Side-Chain Swaps in a Nanobody Against an SCO0607 Family Lipoprotein

The target was an SCO0607 family lipoprotein from unclassified Streptomyces, and the sequence used may be only one domain of it. The binder was a nanobody, a single antibody domain that reaches its target mainly through three loops, CDR1, CDR2 and CDR3.

Target sequence: MKDAICRGGEYPVMTVGGTGSACVSDGKPPPEGFTRYPDGKVPEHVDDSWDVYWRTHTLDDKGTIIDAPAPR

Starting binder sequence: DVQLVESGGGLVQPGGSLRLSCAASGRTSLIIYTGWFRQAPGKEREFVVAIDWDGSTEDAVSLEGRFTISRDNAKNTVYLQINSLRPEDTAVYYCASGLRFGLYLARRERYYDYWGQGTLVTVSS

Predicted starting complex, target first:
Amino acid sequence: MKDAICRGGEYPVMTVGGTGSACVSDGKPPPEGFTRYPDGKVPEHVDDSWDVYWRTHTLDDKGTIIDAPAPR
Amino acid sequence: DVQLVESGGGLVQPGGSLRLSCAASGRTSLIIYTGWFRQAPGKEREFVVAIDWDGSTEDAVSLEGRFTISRDNAKNTVYLQINSLRPEDTAVYYCASGLRFGLYLARRERYYDYWGQGTLVTVSS
Repeated sequence: MKDAICRGGEYPVMTVGGTGSACVSDGKPPPEGFTRYPDGKVPEHVDDSWDVYWRTHTLDDKGTIIDAPAPR
Repeated sequence: DVQLVESGGGLVQPGGSLRLSCAASGRTSLIIYTGWFRQAPGKEREFVVAIDWDGSTEDAVSLEGRFTISRDNAKNTVYLQINSLRPEDTAVYYCASGLRFGLYLARRERYYDYWGQGTLVTVSS
């Protein structure tokens, strides 16, 4: 399965401190609670290696990679 | 986790209108998009319409604009307005929410993480 995560004209963002994600139109900033993926660790397709990586990892509010919190 | 409960289904006459509700509870701040699907007897579940976090919408072209999605953030509720009802609109209607990705993928039920129980709409023939 090779679905692109975002369509052309958008970029992916991730939740700070969580495992959610969204697509944001080019030229707009990430919405509150989201940040861009770190350079070199950006998922491009559903289930690619970085998409899988970020299911168990997140960023803290300082940008440090930490384990994702347990599901509630 | 997220819980979704549909309501508003019932028996309606052709040409009528109906508004379905999808009330969300739990960790609703995690929801990125909400969509409506329907399943008629003996058919596969099909996409109807979706709305994303910024209010953009995507609908199935075959439904001719008769289905309108809207959202009330204060109530954590998404609505489906169905106009000009026809007998072929008879189906169980489901709402679903996705926590990842965006509206581009929201046509495909595989990308939804939580589903409601469904509400039946019957349009008399």

No laboratory binding data stand behind anything below: the structures and the effects of every swap were all computed. Residues are numbered sequentially along each chain, not by an antibody scheme.

The starting design leaned mostly on CDR3. There the binder's Phe101 packed against the target's Ile5, Val46 and Asp51, while its backbone hydrogen-bonded with the target's Ser21. Binder Arg100 and Arg108 formed salt bridges with target Asp51 and Asp3, although Arg100 also lay near the like-charged Arg55 of the target. Binder Tyr104 packed on target Arg7, Leu105 on Asp3, and Tyr111 on Asp3 and Val46, with a hydrogen bond to Asp3. The other two loops added less: Ile32 in CDR1 packed on target Phe34, and Trp53 in CDR2 packed on Pro31.

Each design below made one swap in the best design so far, which at first was the starting design.

1. The first design carried Phe101→Tyr, in the middle of CDR3. With this swap made, binding to the target was predicted to be better. The new Tyr101 kept everything Phe101 had: the packing on target Ile5, Val46 and Asp51 and the backbone hydrogen bonds with Ser21. It added hydrogen bonds to target Asp51 and Arg55. The likely reason is that tyrosine keeps the aromatic ring and brings a hydroxyl group to a spot with polar partners. Tyr101 was carried forward.

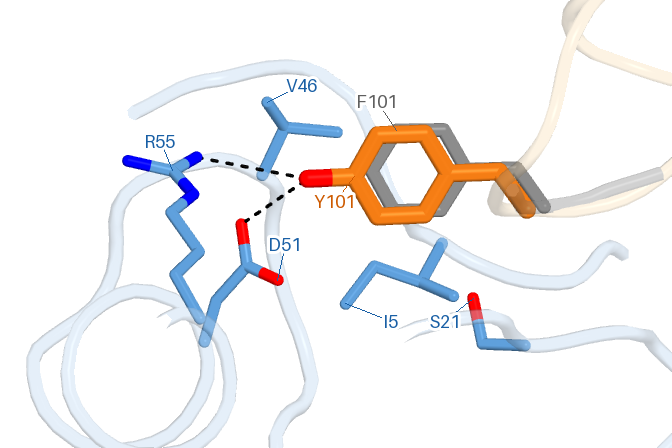
Close-up of Phe101→Tyr, with the old side chain in gray, the new one in orange, and the target's Ile5, Ser21, Val46, Asp51 and Arg55 in blue. These views use one predicted model apiece and draw its polar contacts as dashes; the discussion ignores those that don't recur across predictions.

2. The next design tried Tyr101→Ser on the binder: predicted binding was far down against the best design so far. Tyr101 had combined ring packing, backbone hydrogen bonds and side-chain hydrogen bonds to target Asp51 and Arg55. For Ser101 the model gave no placement it could trust, so no replacement contacts can be described. Serine still has a hydroxyl, but it is small and has no ring, which probably left the packing on Ile5 and Val46 unfilled. Tyr101 stayed.

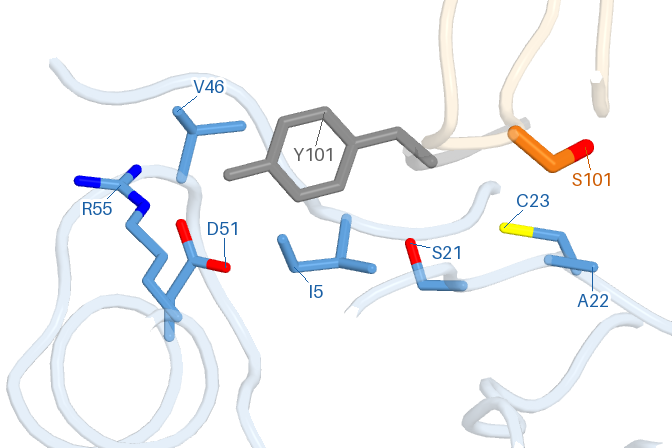
Close-up of Tyr101→Ser, with the target's Ile5, Ser21, Ala22, Cys23, Val46, Asp51 and Arg55.

3. Attention moved to CDR1 with Ile32→Leu. Introduced into the binder, this swap was expected to weaken binding to the target. Ile32 had packed on target Phe34; Leu32 kept that contact and also touched target Ala22. The two side chains are equally greasy and nearly the same size, differing only in where they branch. The contact list, which grew if anything, doesn't explain the loss. Ile32 was kept.

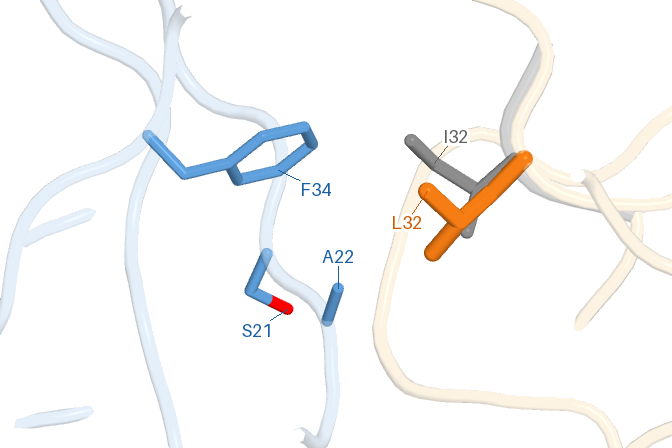
Close-up of Ile32→Leu, with the target's Ser21, Ala22 and Phe34.

4. The same position then received Ile32→Ser. Per the model, binding moved upward relative to the best design so far. Ser32 gave up target Phe34 and packed on Ala22 instead. Changes also appeared in CDR2: binder Trp53 gained a hydrogen bond to the backbone of target Cys23 and packing on Val24, and binder Asp54 came to pack on target Lys28. One reading is that a smaller side chain at 32 let the neighboring loop settle closer. Ser32 joined Tyr101 in the best design so far.

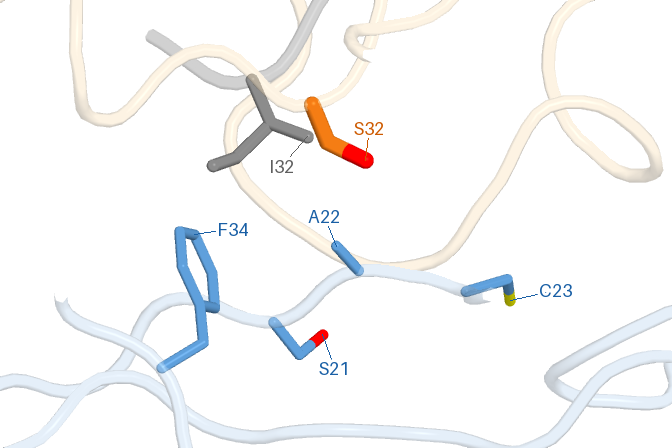
Close-up of Ile32→Ser, with the target's Ser21, Ala22, Cys23 and Phe34.

5. Back in CDR3, the next design carried Tyr101→Arg. With that swap made, binding was predicted to be far poorer. Tyr101 had packed on target Ile5, Val46 and Asp51 and hydrogen-bonded to Asp51 and Arg55. Arg101 had no reliable modelled position, so its contacts are unknown. Arginine could in principle pair with Asp51, but it has no aromatic ring and would bring positive charge near the target's own Arg55, a plausible source of the trouble. Tyr101 stayed.

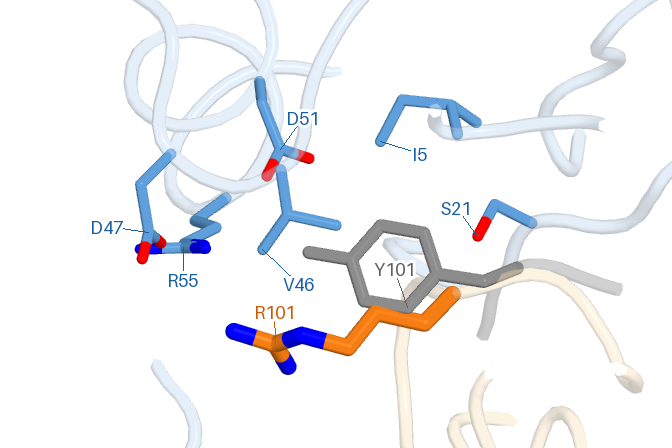
Close-up of Tyr101→Arg, with the target's Ile5, Ser21, Val46, Asp47, Asp51 and Arg55.

6. Toward the end of CDR3, the swap was Tyr111→Met: predicted binding was far down against the best design so far. Tyr111 had hydrogen-bonded to target Asp3 and packed on Val46. Met111 held no lasting contact with the target, and the one gain, binder Asp1 packing on target Arg72, evidently didn't make up for it. Methionine is greasy but has neither a ring nor a hydroxyl, so it probably could not stand in for either of tyrosine's roles. Tyr111 was retained.

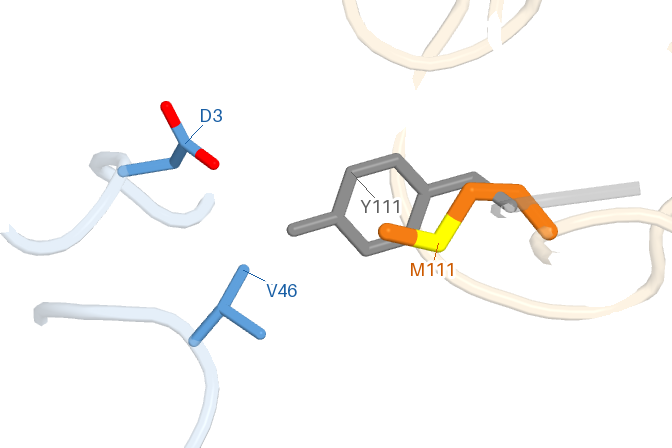
Close-up of Tyr111→Met, with the target's Asp3 and Val46.

7. Another CDR3 residue was trimmed with Leu105→Val. Introducing this swap was expected to weaken binding to the target, though less drastically than the loss of Tyr111. Leu105 had packed on target Asp3, whereas Val105 made only the faintest contact with it. Valine is one carbon shorter than leucine, and that shorter reach probably accounts for the thinner contact. Leu105 stayed in place.

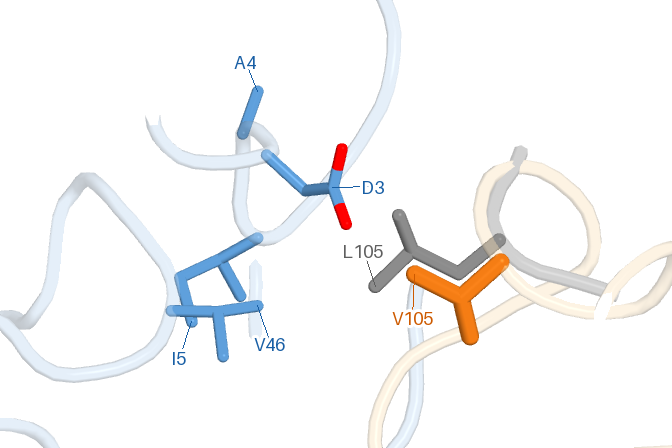
Close-up of Leu105→Val, with the target's Asp3, Ala4, Ile5 and Val46.

8. The next design carried Tyr101→Phe, which put the starting residue back, now alongside Ser32. Per the model, binding moved sharply downward relative to the best design so far. Phenylalanine keeps the ring but lacks the hydroxyl, so it cannot make tyrosine's side-chain hydrogen bonds to target Asp51 and Arg55. That probably contributed. Still, the drop looked larger than the gain when tyrosine first came in, and the model had no trustworthy placement for Phe101, so the full size of the effect is unexplained. Tyr101 was kept.

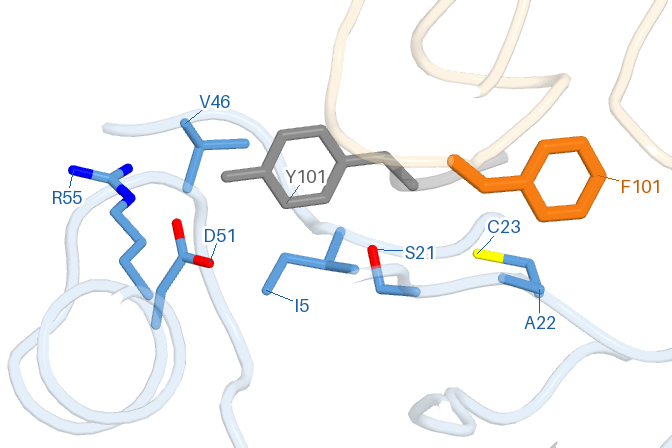
Close-up of Tyr101→Phe, with the target's Ile5, Ser21, Ala22, Cys23, Val46, Asp51 and Arg55.

9. Near the start of CDR3 came Leu99→Tyr. With this swap made, binding was predicted to be poorer. Leu99 had met the target only through its backbone, hydrogen-bonded with Ser21. Tyr99 kept that bond and packed on target Thr19 and Gly20, while binder Tyr111 gained packing on Asp3. Elsewhere, binder Ser32 lost target Ala22 and Asp54 lost its packing on Lys28. Perhaps the bulkier side chain disturbed the other loops enough to outweigh its own new contacts. Leu99 remained.

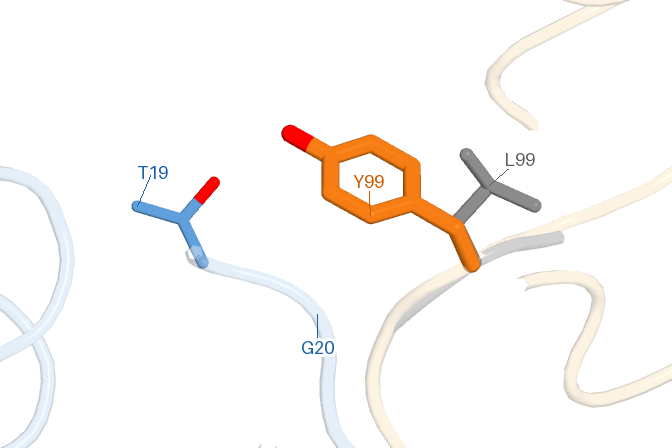
Close-up of Leu99→Tyr, with the target's Thr19 and Gly20.

10. Position 111 was revisited with Tyr111→Thr: predicted binding was far down against the best design so far. The hydrogen bond to target Asp3 and the packing on Val46 both disappeared, and Thr111 formed no stable contact in their place. Binder Asp54 also lost its packing on target Lys28. Threonine does carry a hydroxyl, but it is much smaller than tyrosine and has no ring, so it probably fell short of the surface Tyr111 had covered. Tyr111 stayed.

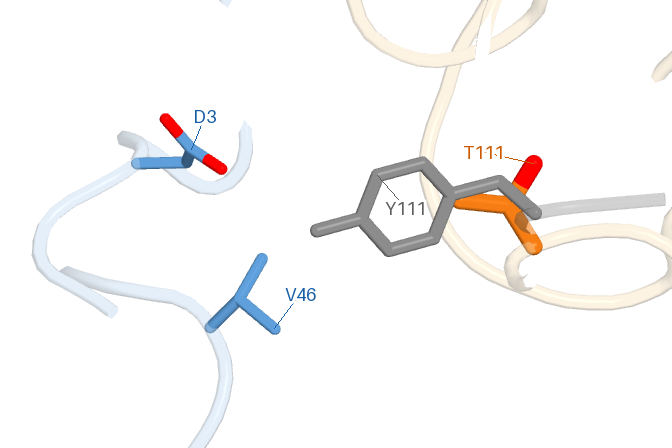
Close-up of Tyr111→Thr, with the target's Asp3 and Val46.

11. In CDR2, the swap was Asp54→Thr. Introduced into the binder, it was expected to weaken binding to the target severely. Asp54 had packed on target Lys28 and formed a salt bridge with it; Thr54 kept no steady contact. Binder Ser32 also lost target Ala22, and Trp53 lost its hydrogen bond to the backbone of Cys23. The simplest explanation is charge: aspartate is negative and pairs with a positive lysine, while threonine is neutral. Asp54 was retained.

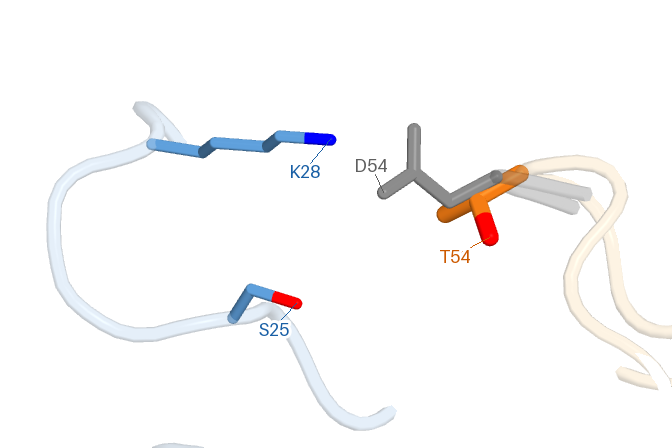
Close-up of Asp54→Thr, with the target's Ser25 and Lys28.

12. The next design carried Tyr104→Ile, in CDR3. Per the model, binding moved strongly upward relative to the best design so far. Tyr104 had packed on target Ala4 and Arg7. Ile104 kept Arg7 and exchanged Ala4 for Cys6, and nearby binder Gly102 gained a backbone-to-backbone hydrogen bond with target Ile5. A compact, greasy side chain may simply fit this spot better than a large ring, allowing the loop to pair with the target. Ile104 was carried forward with Tyr101 and Ser32.

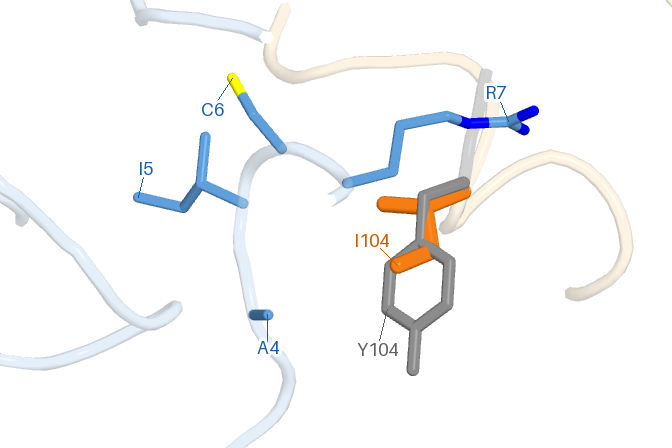
Close-up of Tyr104→Ile, with the target's Ala4, Ile5, Cys6 and Arg7.

13. Position 111 came up again, this time with Tyr111→Phe. With the swap made, binding was predicted to be comparable. Phe111 lost the hydrogen bond to target Asp3 but still packed on Val46. Binder Arg100 gained packing on target Gly20, and binder Arg27 no longer sat close to the like-charged Arg72. Since phenylalanine differs from tyrosine only by the missing hydroxyl, the aromatic ring seems to matter more here than the hydrogen bond. With no clear gain, Tyr111 stayed.

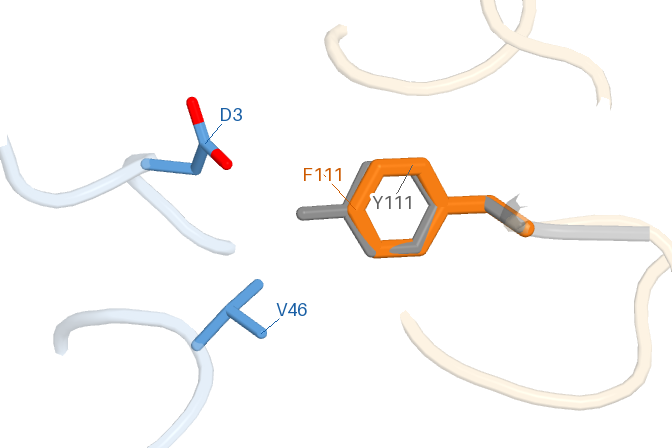
Close-up of Tyr111→Phe, with the target's Asp3 and Val46.

14. Tyr101→Ser was then tried again, now with Ile104 in the background: predicted binding was again far down against the best design so far. Tyr101 still had its packing on target Ile5, Val46 and Asp51, its backbone bonds with Ser21, and its hydrogen bonds to Asp51 and Arg55. Ser101 once more lacked a dependable modelled position. The small side chain offers no ring to replace the lost packing, and the change at 104 evidently did not compensate. Tyr101 remained.

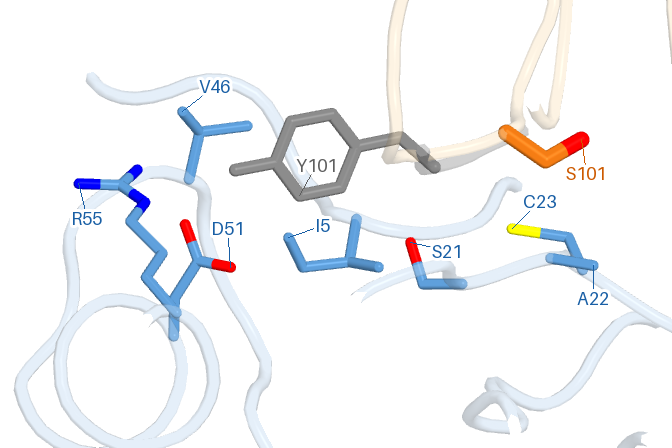
Close-up of Tyr101→Ser in the design carrying Ile104, with the target's Ile5, Ser21, Ala22, Cys23, Val46, Asp51 and Arg55.

15. Tyr101→Arg also returned in the new background. Introduced into the binder, it was expected to weaken binding to the target by a wide margin, as before. The same tyrosine contacts were at stake, and again the model could not settle where Arg101 would go, so nothing firm can be said about its new surroundings. The earlier inference still fits: the ring is lost, and positive charge is added near target Arg55. Tyr101 was kept.

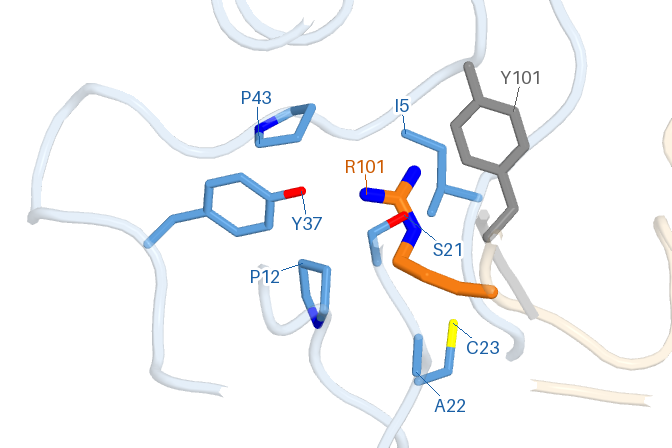
Close-up of Tyr101→Arg laid onto the earlier design's pose, with the target's Ile5, Pro12, Ser21, Ala22, Cys23, Tyr37 and Pro43.

16. In CDR1, the next swap was Ser32→Asn. Per the model, binding moved far downward relative to the best design so far. Yet Asn32 kept the packing on target Ala22 and gained a hydrogen bond to the backbone of Ser21. Binder Asp52 even moved out of the neighborhood of the like-charged target Glu10. On paper these changes look favorable, so the contacts do not explain the result. They are a reminder that a longer contact list is not the same as better predicted binding. Ser32 stayed.

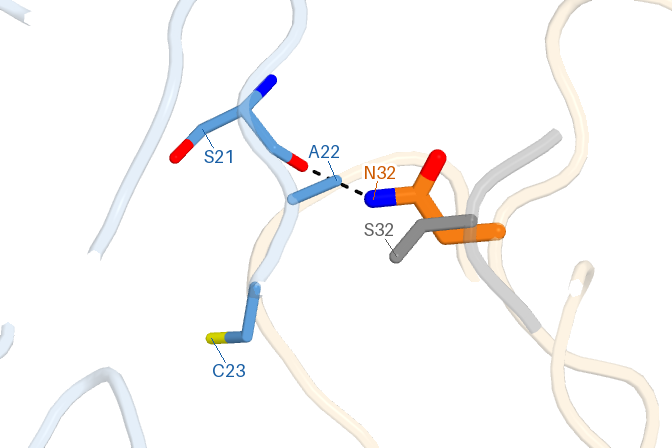
Close-up of Ser32→Asn, with the target's Ser21, Ala22 and Cys23.

17. The next design carried Ile104→Trp. With this swap made, binding was predicted to be far poorer. Ile104 had packed on target Cys6 and Arg7; Trp104 held on to Arg7 only. The backbone hydrogen bond between binder Gly102 and target Ile5 was lost, and binder Asp52 no longer lay near target Glu10. Tryptophan is much larger than isoleucine, and its bulk probably kept the loop from sitting as it had. Ile104 was retained.

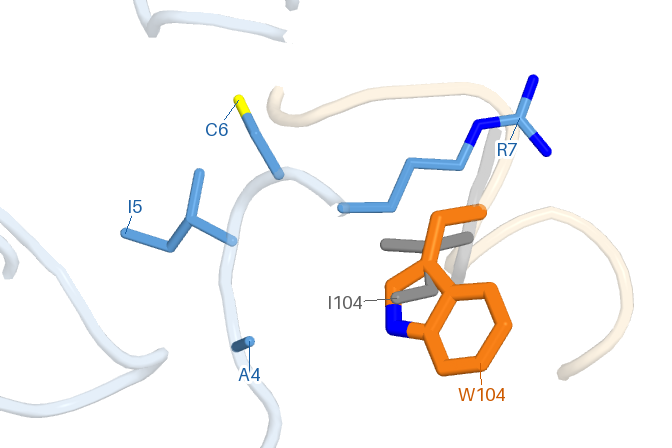
Close-up of Ile104→Trp, with the target's Ala4, Ile5, Cys6 and Arg7.

The best design overall was therefore the one carrying Phe101→Tyr + Ile32→Ser + Tyr104→Ile, with predicted binding far better than that of the starting design.

Final binder sequence: DVQLVESGGGLVQPGGSLRLSCAASGRTSLISYTGWFRQAPGKEREFVVAIDWDGSTEDAVSLEGRFTISRDNAKNTVYLQINSLRPEDTAVYYCASGLRYGLILARRERYYDYWGQGTLVTVSS

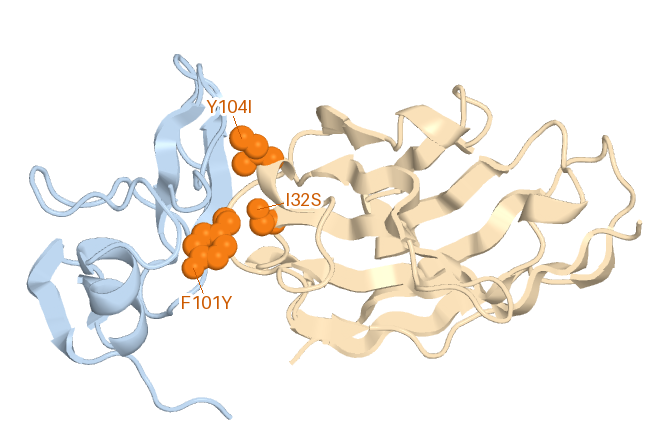
The whole final complex, with the target in pale blue, the binder in pale orange, and the side chains that differ from the start as orange spheres.

What does this target want from a binder? The predictions favored a CDR3 that pairs its backbone with target Ser21 and Ile5 and places a tyrosine at 101. That residue needs both its ring, for Ile5 and Val46, and its hydroxyl, for the polar spot at Asp51 and Arg55. Serine, arginine and phenylalanine all fared far worse there once Ser32 or Tyr101 itself was in place, though phenylalanine had served in the starting design.

At 104, the predictions favored compact, greasy isoleucine over the large rings of tyrosine and tryptophan. At 111, they favored an aromatic ring against Val46: tyrosine and phenylalanine were about equal, while methionine and threonine lost the contact. Leucine was preferred to shorter valine at 105, and to bulkier tyrosine at 99.

In the other loops, position 54 called for a negative charge to meet target Lys28, judging from the single replacement tried. Position 32 favored small serine over isoleucine, leucine and asparagine, although the contacts only partly show why. Binder Trp53, Glu58 and Arg108 also touched the target in the final model, the last two through salt bridges with Arg7 and Asp3, but they were never swapped, so their importance is untested.

The things to avoid, then, are bulk at 104, loss of the ring at 101 or 111, and loss of the charge at 54. All of this is what the predictions favor, and only an experiment could show whether any of these designs binds.